# Side-chain preferences of a minibinder against calpastatin

The target was a protein from Pseudomonadota annotated as calpastatin, possibly a single domain of it, with the sequence: MHDTYNLSRFVEAQRPVFSSVMDELRAGRKTSHWMWFIFPQLEGLGRSGMAARFAISGLAEARAYLQHAVLGPRLEACVTTVLQHHDMSARQIFGSPDDLKFRSCLTLFMTAQPESALYPQALDQFYSGEPDSRTLLLLEG

The starting design was a helical minibinder of 68 residues: PPMSYEAEEEMRYLRRIWRILEPLLERVMEMMYASGDFNKGMAYLDKLDNQEERVQMRMEEIEEEEQQ

Folding the sequences together gives this model.
Amino acid sequence: MHDTYNLSRFVEAQRPVFSSVMDELRAGRKTSHWMWFIFPQLEGLGRSGMAARFAISGLAEARAYLQHAVLGPRLEACVTTVLQHHDMSARQIFGSPDDLKFRSCLTLFMTAQPESALYPQALDQFYSGEPDSRTLLLLEG
Amino acid sequence: PPMSYEAEEEMRYLRRIWRILEPLLERVMEMMYASGDFNKGMAYLDKLDNQEERVQMRMEEIEEEEQQ
Repeated sequence: MHDTYNLSRFVEAQRPVFSSVMDELRAGRKTSHWMWFIFPQLEGLGRSGMAARFAISGLAEARAYLQHAVLGPRLEACVTTVLQHHDMSARQIFGSPDDLKFRSCLTLFMTAQPESALYPQALDQFYSGEPDSRTLLLLEG
Repeated sequence: PPMSYEAEEEMRYLRRIWRILEPLLERVMEMMYASGDFNKGMAYLDKLDNQEERVQMRMEEIEEEEQQ
């Protein structure tokens, strides 16, 4: 089996904690440490070893992530769950600076799968439809 | 490279710290998943990751200061 991007790093990190992640998202309050590998960002935005370990290298990896039999459905479930909180801001759900990481993640995957309404819907609800400009700039370069 | 002596000394110190933090972060990751102690392990990883980020930010600051 080809794992060109080593997407197993995400599967392994998520395996022991994913049910707890979903519990926190359903509650509308992130209380534990999982942002790096549940809502990943494009490479170049983070400045730490954990950020580098779970950075998405580009659109090809982001597309592979969405097509992954485990990771794609998990990301979709996470974003769908966050969208249930019509009365909360991203800052209230994720805290700072994780709210900015969520915006960055949504922007990356919106660009990777433009036929999906899910990621633009979340950007509309939490960020007035404004994508993360740093993500877009890095994808153009 | 045209850095001041003080900036060069701080950069060497920061690089030594970074070289210690990277393997330690990797080792804690491995031990955490081998042991299954994710609550304590993730909190410790978060601390190490924050230290590494501060080191990288300081190195970037020094480079910016020396370009002025």

The site on the target comprised a stretch from E12 to V17, the aromatic loop residues H33, W36 and F37, and a segment in which the loop residues R47 and S48 led into a helix bearing G49 to F54. All structures were computed rather than measured, and each change in binding reflects how a structure prediction model judged that variant's interface. Substituted positions always refer to the binder.

## The target surface around P16 and its neighbouring loops

Round 1 substituted F to Y at position 38 and D to Y at position 46, both in the binder's second helix. Against the starting design, the predicted outcome was a gain. The start could not be placed reliably on the target, whereas Y38 now rested against target P16 and V17, and Y46 against target H33 and W36. Tyrosine rings suit both proline and aromatic partners, although neither substitution could be credited alone. Both were carried forward.

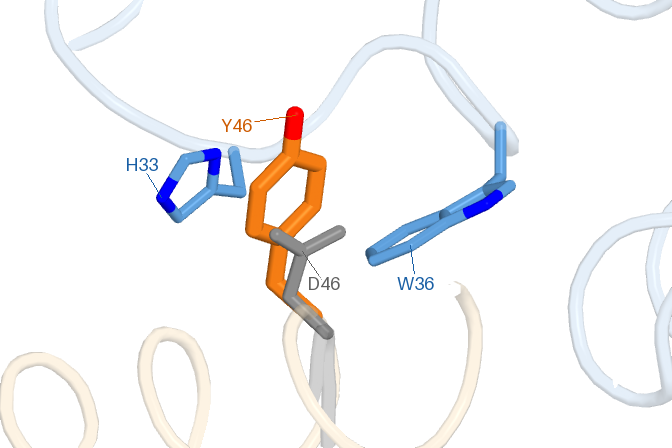
D to Y at position 46 beside target H33 and W36, with the old side chain gray, the new one orange and target residues blue. In every panel, a dashed line is a polar contact in that particular model; the text counts only contacts that most of the models share.

In round 2, Y to K at position 33, in the first helix, was roughly neutral for predicted binding. The tyrosine had only grazed target E12, A13 and P16, and the lysine formed a salt bridge with E12. An exposed ion pair may barely repay the cost of shedding water. The substitution was not kept.

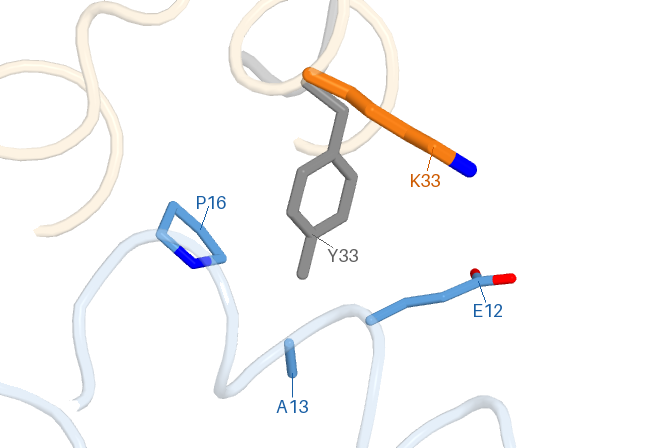
Y to K at position 33, with target E12, A13 and P16.

Round 3 altered the binder by Y to W at position 38 and E to S at position 53, and its modelled grip loosened greatly. Binder Y38 had lain against target P16 and V17, and binder E53 against target R47, but the variant had no dependable placement. The bulkier indole, the shorter serine or both could have been responsible.

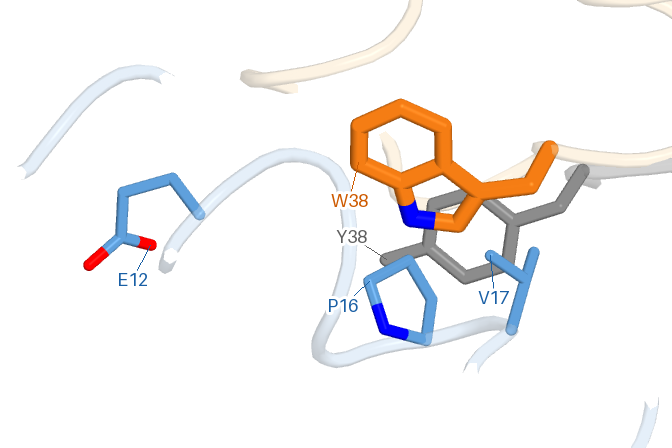
Y to W at position 38, with target E12, P16 and V17.

For round 4, E to K at position 52 with E to W at position 60, the computed result against the best design so far was a large loss. From the second helix, E52 had hydrogen-bonded to the backbone of target G49, and E60 had formed a salt bridge with target R47. Neither replacement could play the part of a carboxylate, which may explain why no credible complex emerged.

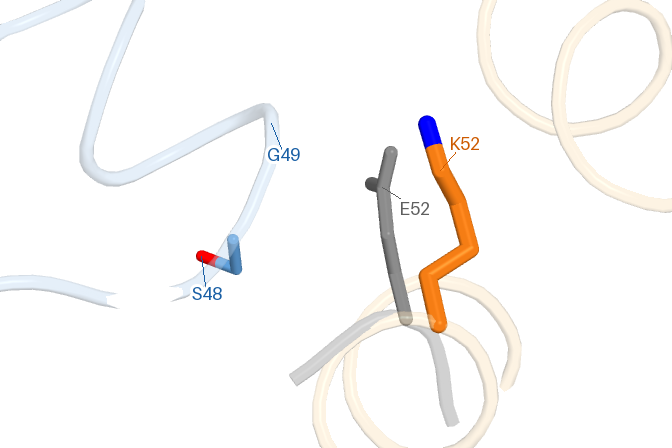
E to K at position 52, with the variant laid onto the earlier design's pose beside target S48 and G49.

In round 5, Y to M at position 38 was a loss for predicted binding. Methionine kept the contact with target P16 but gave up V17, suggesting that a flat ring covered this pair better than a slender, flexible chain.

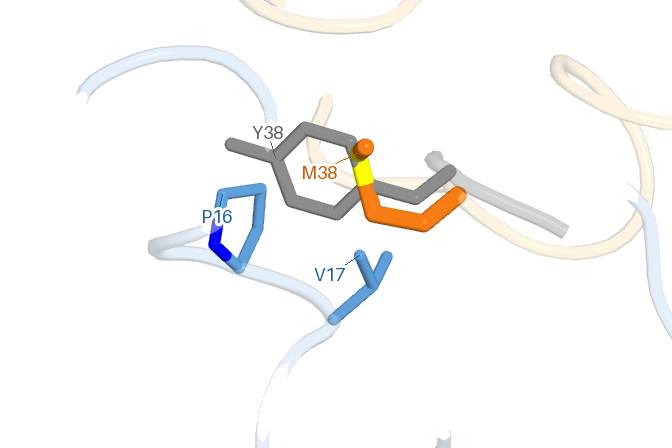
Y to M at position 38, with target P16 and V17.

Round 6 introduced Y to W at position 38 and L to M at position 45, and the predicted hold weakened sharply. Binder L45, in the second helix, had only brushed target M50, while Y38 had covered target P16 and V17. The variant could not be positioned with confidence. Tryptophan at 38 had now featured in two large losses, which cast suspicion on its bulk without isolating it.

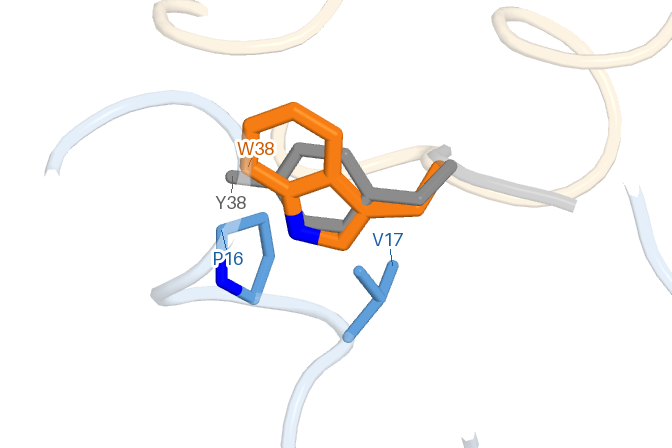
Y to W at position 38, with target P16 and V17.

Round 7 paired E to R at position 9 with Y to K at position 33, and predicted binding came out about level with the best design so far. Position 9, in the first helix, made no lasting target contact with either residue. The lysine lost the tyrosine's faint contacts and this time formed no salt bridge, so its pairing with target E12 appeared unreliable. The round 1 design stood.

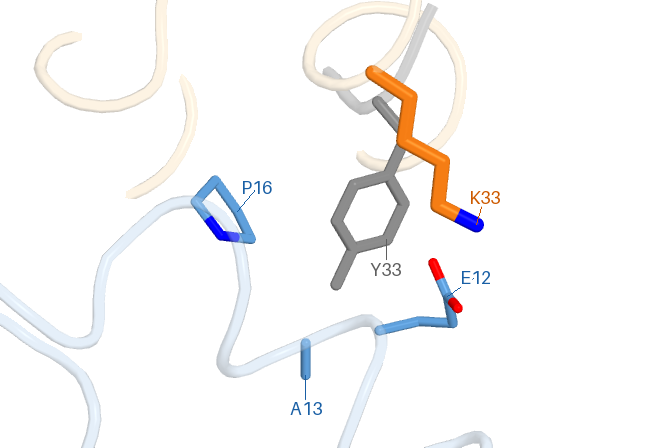
Y to K at position 33, near target E12, A13 and P16.

## The target's R47 loop and aromatic patch

In round 8, Q to M at position 56 with E to D at position 60 was a gain for predicted binding. Both second-helix positions kept their partner, with M56 lying against target R47 and D60 preserving the salt bridge to it. Methionine may have suited the arginine's aliphatic stem, or the shorter acid may have held its charged tip more firmly, but the contacts did not settle this. Both substitutions were retained.

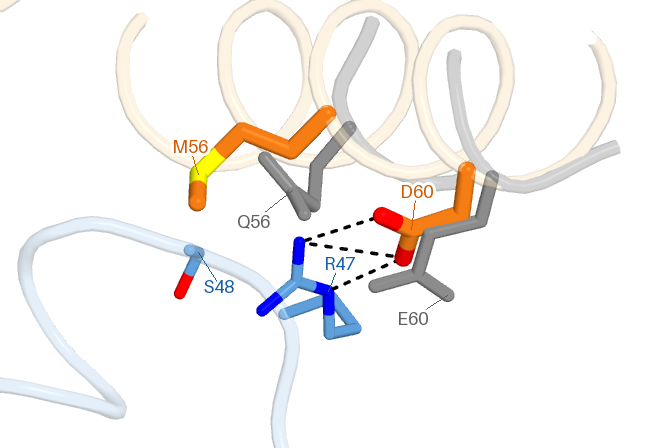
Q to M at position 56 and E to D at position 60, with target R47 and S48.

Round 9 changed M to G at position 42 and E to Q at position 52, greatly loosening the modelled grip. Binder M42 had leaned on target F37 and binder E52 had bonded to the backbone of target G49, whereas the variant found no convincing arrangement. Glycine removes a nonpolar side chain and tends to destabilise helices, and glutamine removes a charge, so either could have contributed.

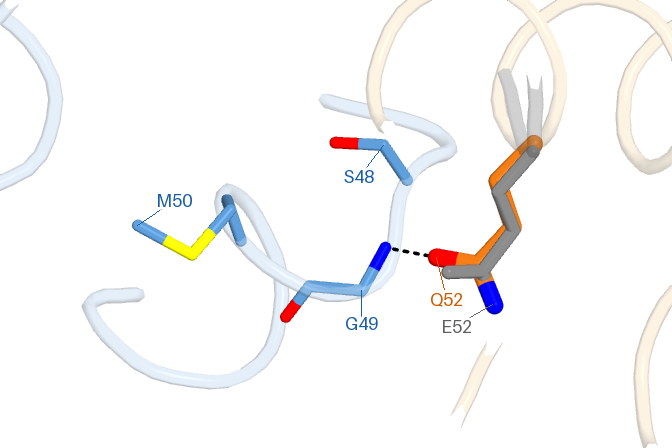
E to Q at position 52, with target S48, G49 and M50.

For round 10, A to E at position 34 with Y to D at position 46, the predicted outcome was a large loss relative to the best design so far. Position 34, in the first helix, had no stable target contact before or after. D46 still touched target H33 and W36 and added a hydrogen bond to H33, while binder E52 gained contact with target S48. These additions may not have offset the cost of a small, charged group against aromatic rings, though an effect of E34 could not be excluded.

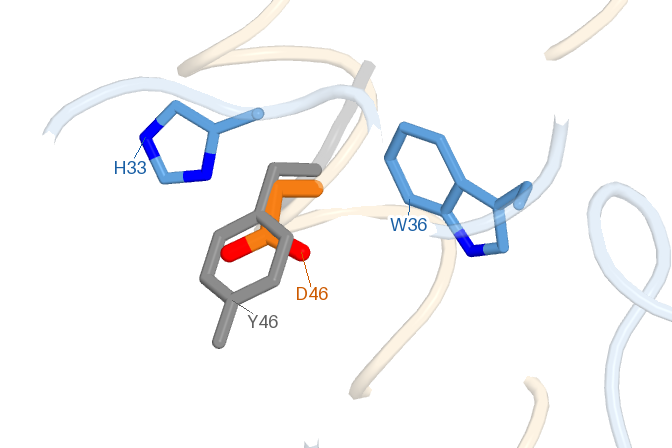
Y to D at position 46, with target H33 and W36.

## The target face between H33 and F54

Round 11 altered the binder by Y to F at position 33 and Y to M at position 46, and its predicted grip tightened. Where binder Y33 had skimmed the surface, F33 nestled among target A13, F37, M50, R53 and F54, plausibly because a ring without a hydroxyl was easier to bury. M46 kept the contacts with target H33 and W36.

Elsewhere, binder M29 reached target G49, and binder Y38 gained a hydrogen bond to the backbone of target A13. Binder M42 moved from target F37 to H33, and binder D49 lost its hydrogen bond and packing with target W36. Both substitutions were carried forward, their separate effects unresolved.

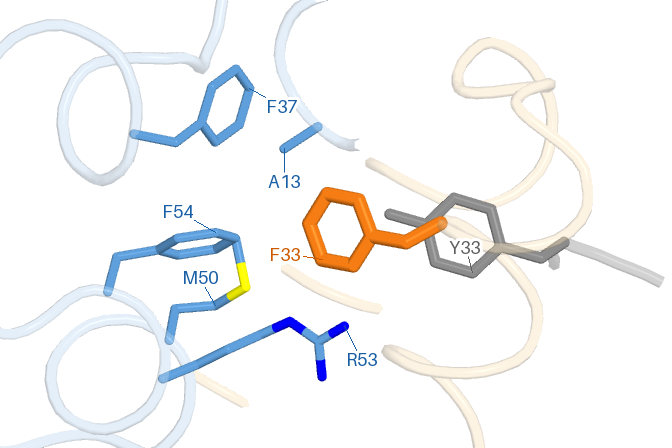
Y to F at position 33, with the old binder laid onto the new pose beside target A13, F37, M50, R53 and F54.

In round 12, M to G at position 42 alone was a large loss for computed binding. The methionine had lain against target H33, and without it the binder had no reliable placement. Glycine was therefore damaging by itself, presumably through lost packing, a less stable second helix or both.

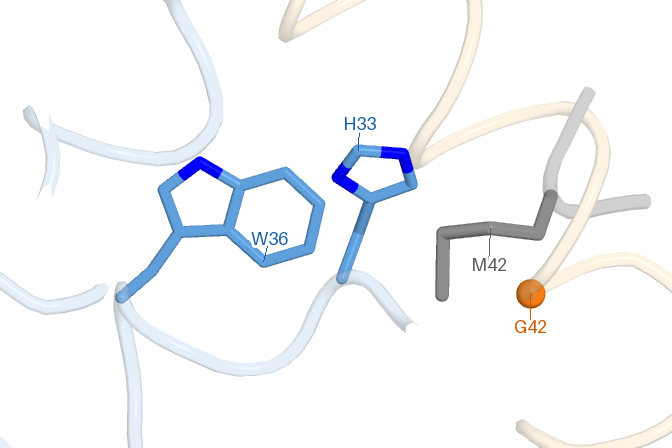
M to G at position 42, with target H33 and W36.

Round 13 made the single substitution E to K at position 52, and the expected hold slackened severely. The glutamate had hydrogen-bonded to the backbone of target G49, and the lysine variant gave no trustworthy complex. G49 lay at the start of a helix, where free backbone amides generally favour an acidic partner, so a positive charge was probably ill suited there.

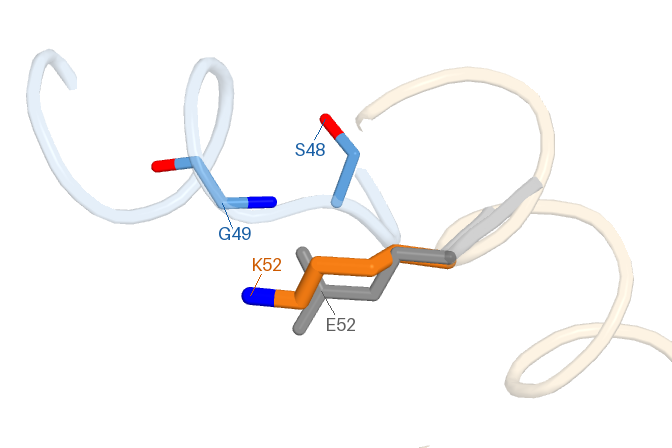
E to K at position 52 near target S48 and G49, with the variant superimposed on the earlier design's pose.

Round 14 combined G to M at position 36, in the binder's loop, with M to D at position 46, and predicted binding fell far below that of the best design so far. Binder G36 had grazed target P16, and M36 added only a glancing touch on target R15. D46 again met target H33 and W36, hydrogen-bonding to H33. Binder D49 recovered its contacts with target W36, but binder Y38 lost its bond to target A13. Although never introduced alone, aspartate at 46 again looked a poor match for this aromatic surface.

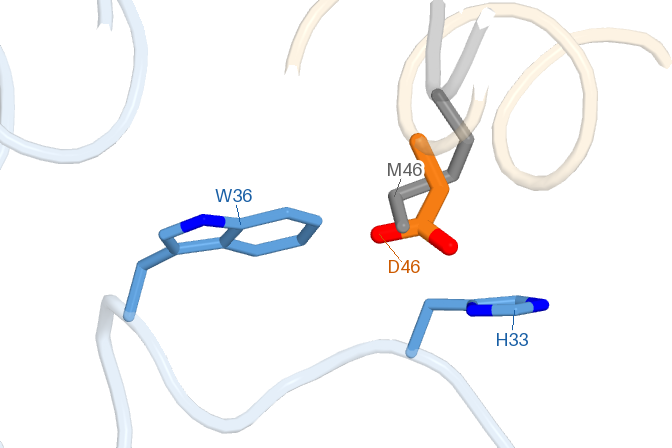
M to D at position 46, with target H33 and W36.

In round 15, M to Y at position 46 was a gain for predicted binding and was kept. Both residues contacted target H33 and W36, but the ring probably fitted them better. Target W36 also gained a contact from binder M42 and a hydrogen bond from binder D49. Because this design differed from that of round 8 only by F33, it also identified phenylalanine as the source of the gain in round 11.

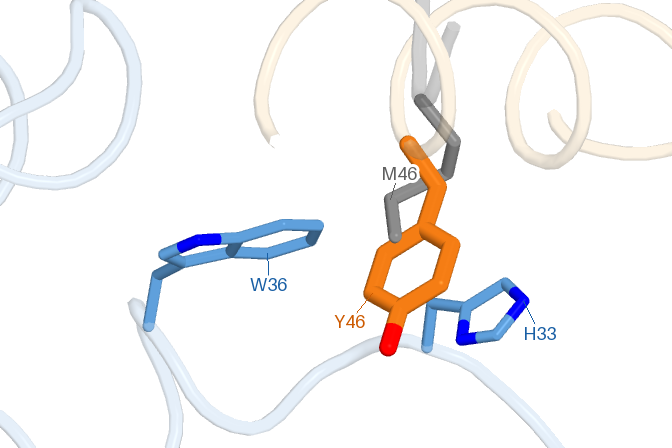
M to Y at position 46, with target H33 and W36.

## The target segment from R47 to M50

Round 16 changed E to K at position 52 and D to G at position 60, and the modelled grip loosened greatly. Binder E52 had engaged target S48 and the G49 backbone, and binder D60 had paired with target R47, but the variant could not be placed with any certainty. Lysine at 52 had already been harmful alone, so the cost of the glycine remained unknown.

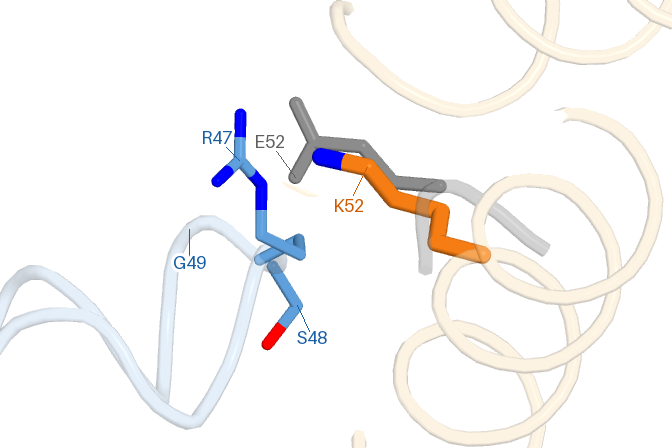
E to K at position 52, with target R47, S48 and G49.

For round 17, Y to W at position 46 with D to R at position 49, the computed outcome against the best design so far was a large loss. Binder Y46 had covered target H33 and W36, while binder D49 had hydrogen-bonded to target W36, S48 and the backbones of G49 and M50. No well-defined complex remained. Arginine, long and positive, probably could not sustain that network, though the larger ring at 46 may also have interfered.

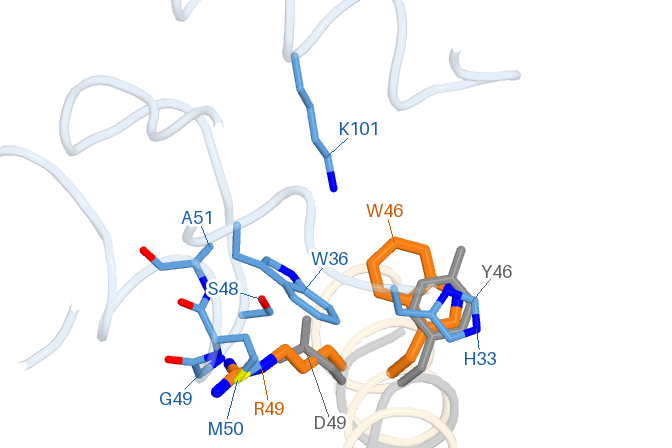
D to R at position 49 and Y to W at position 46, with the variant laid onto the earlier design's pose near target H33, W36, S48, G49 and M50.

## The interface as a whole

The best design overall came from round 15. It was modelled with a confident interface and predicted to bind far better than the start, from which it differed by F33, Y38, Y46, M56 and D60. Its sequence was: PPMSYEAEEEMRYLRRIWRILEPLLERVMEMMFASGDYNKGMAYLYKLDNQEERVMMRMDEIEEEEQQ

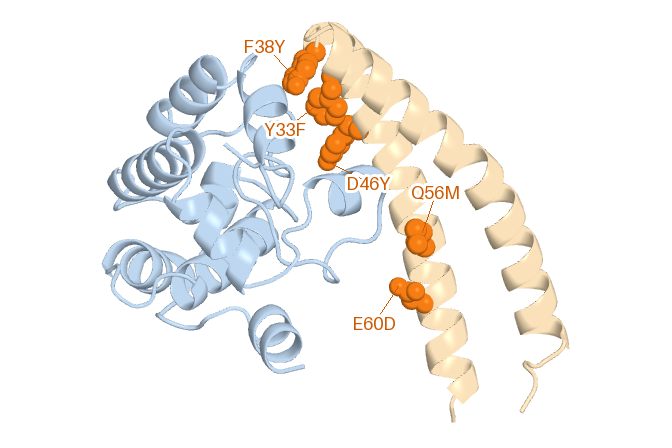
The whole final complex, with the target pale blue, the binder pale orange and the side chains that differ from the start as orange spheres.

The predictions favoured a binder with three aromatic anchors: phenylalanine at 33 among target A13, M50, R53 and F54, tyrosine at 38 over target P16 and V17, and tyrosine at 46 against target H33 and W36. Methionine at 42 shared that last patch, while binder L25, M29 and L45 supplied nonpolar cover for target G49 and M50. They also favoured acids at 49 and 52, facing the start of the target helix, and a group of binder E53, M56, M57 and D60 that offered target R47 both packing and a countercharge.

The clearest choices to avoid were glycine at 42 and lysine at 52, and methionine was inferior to tyrosine at both 38 and 46. With less certainty, since each was introduced alongside another substitution, the predictions also disfavoured tryptophan at 38, aspartate at 46 and arginine at 49.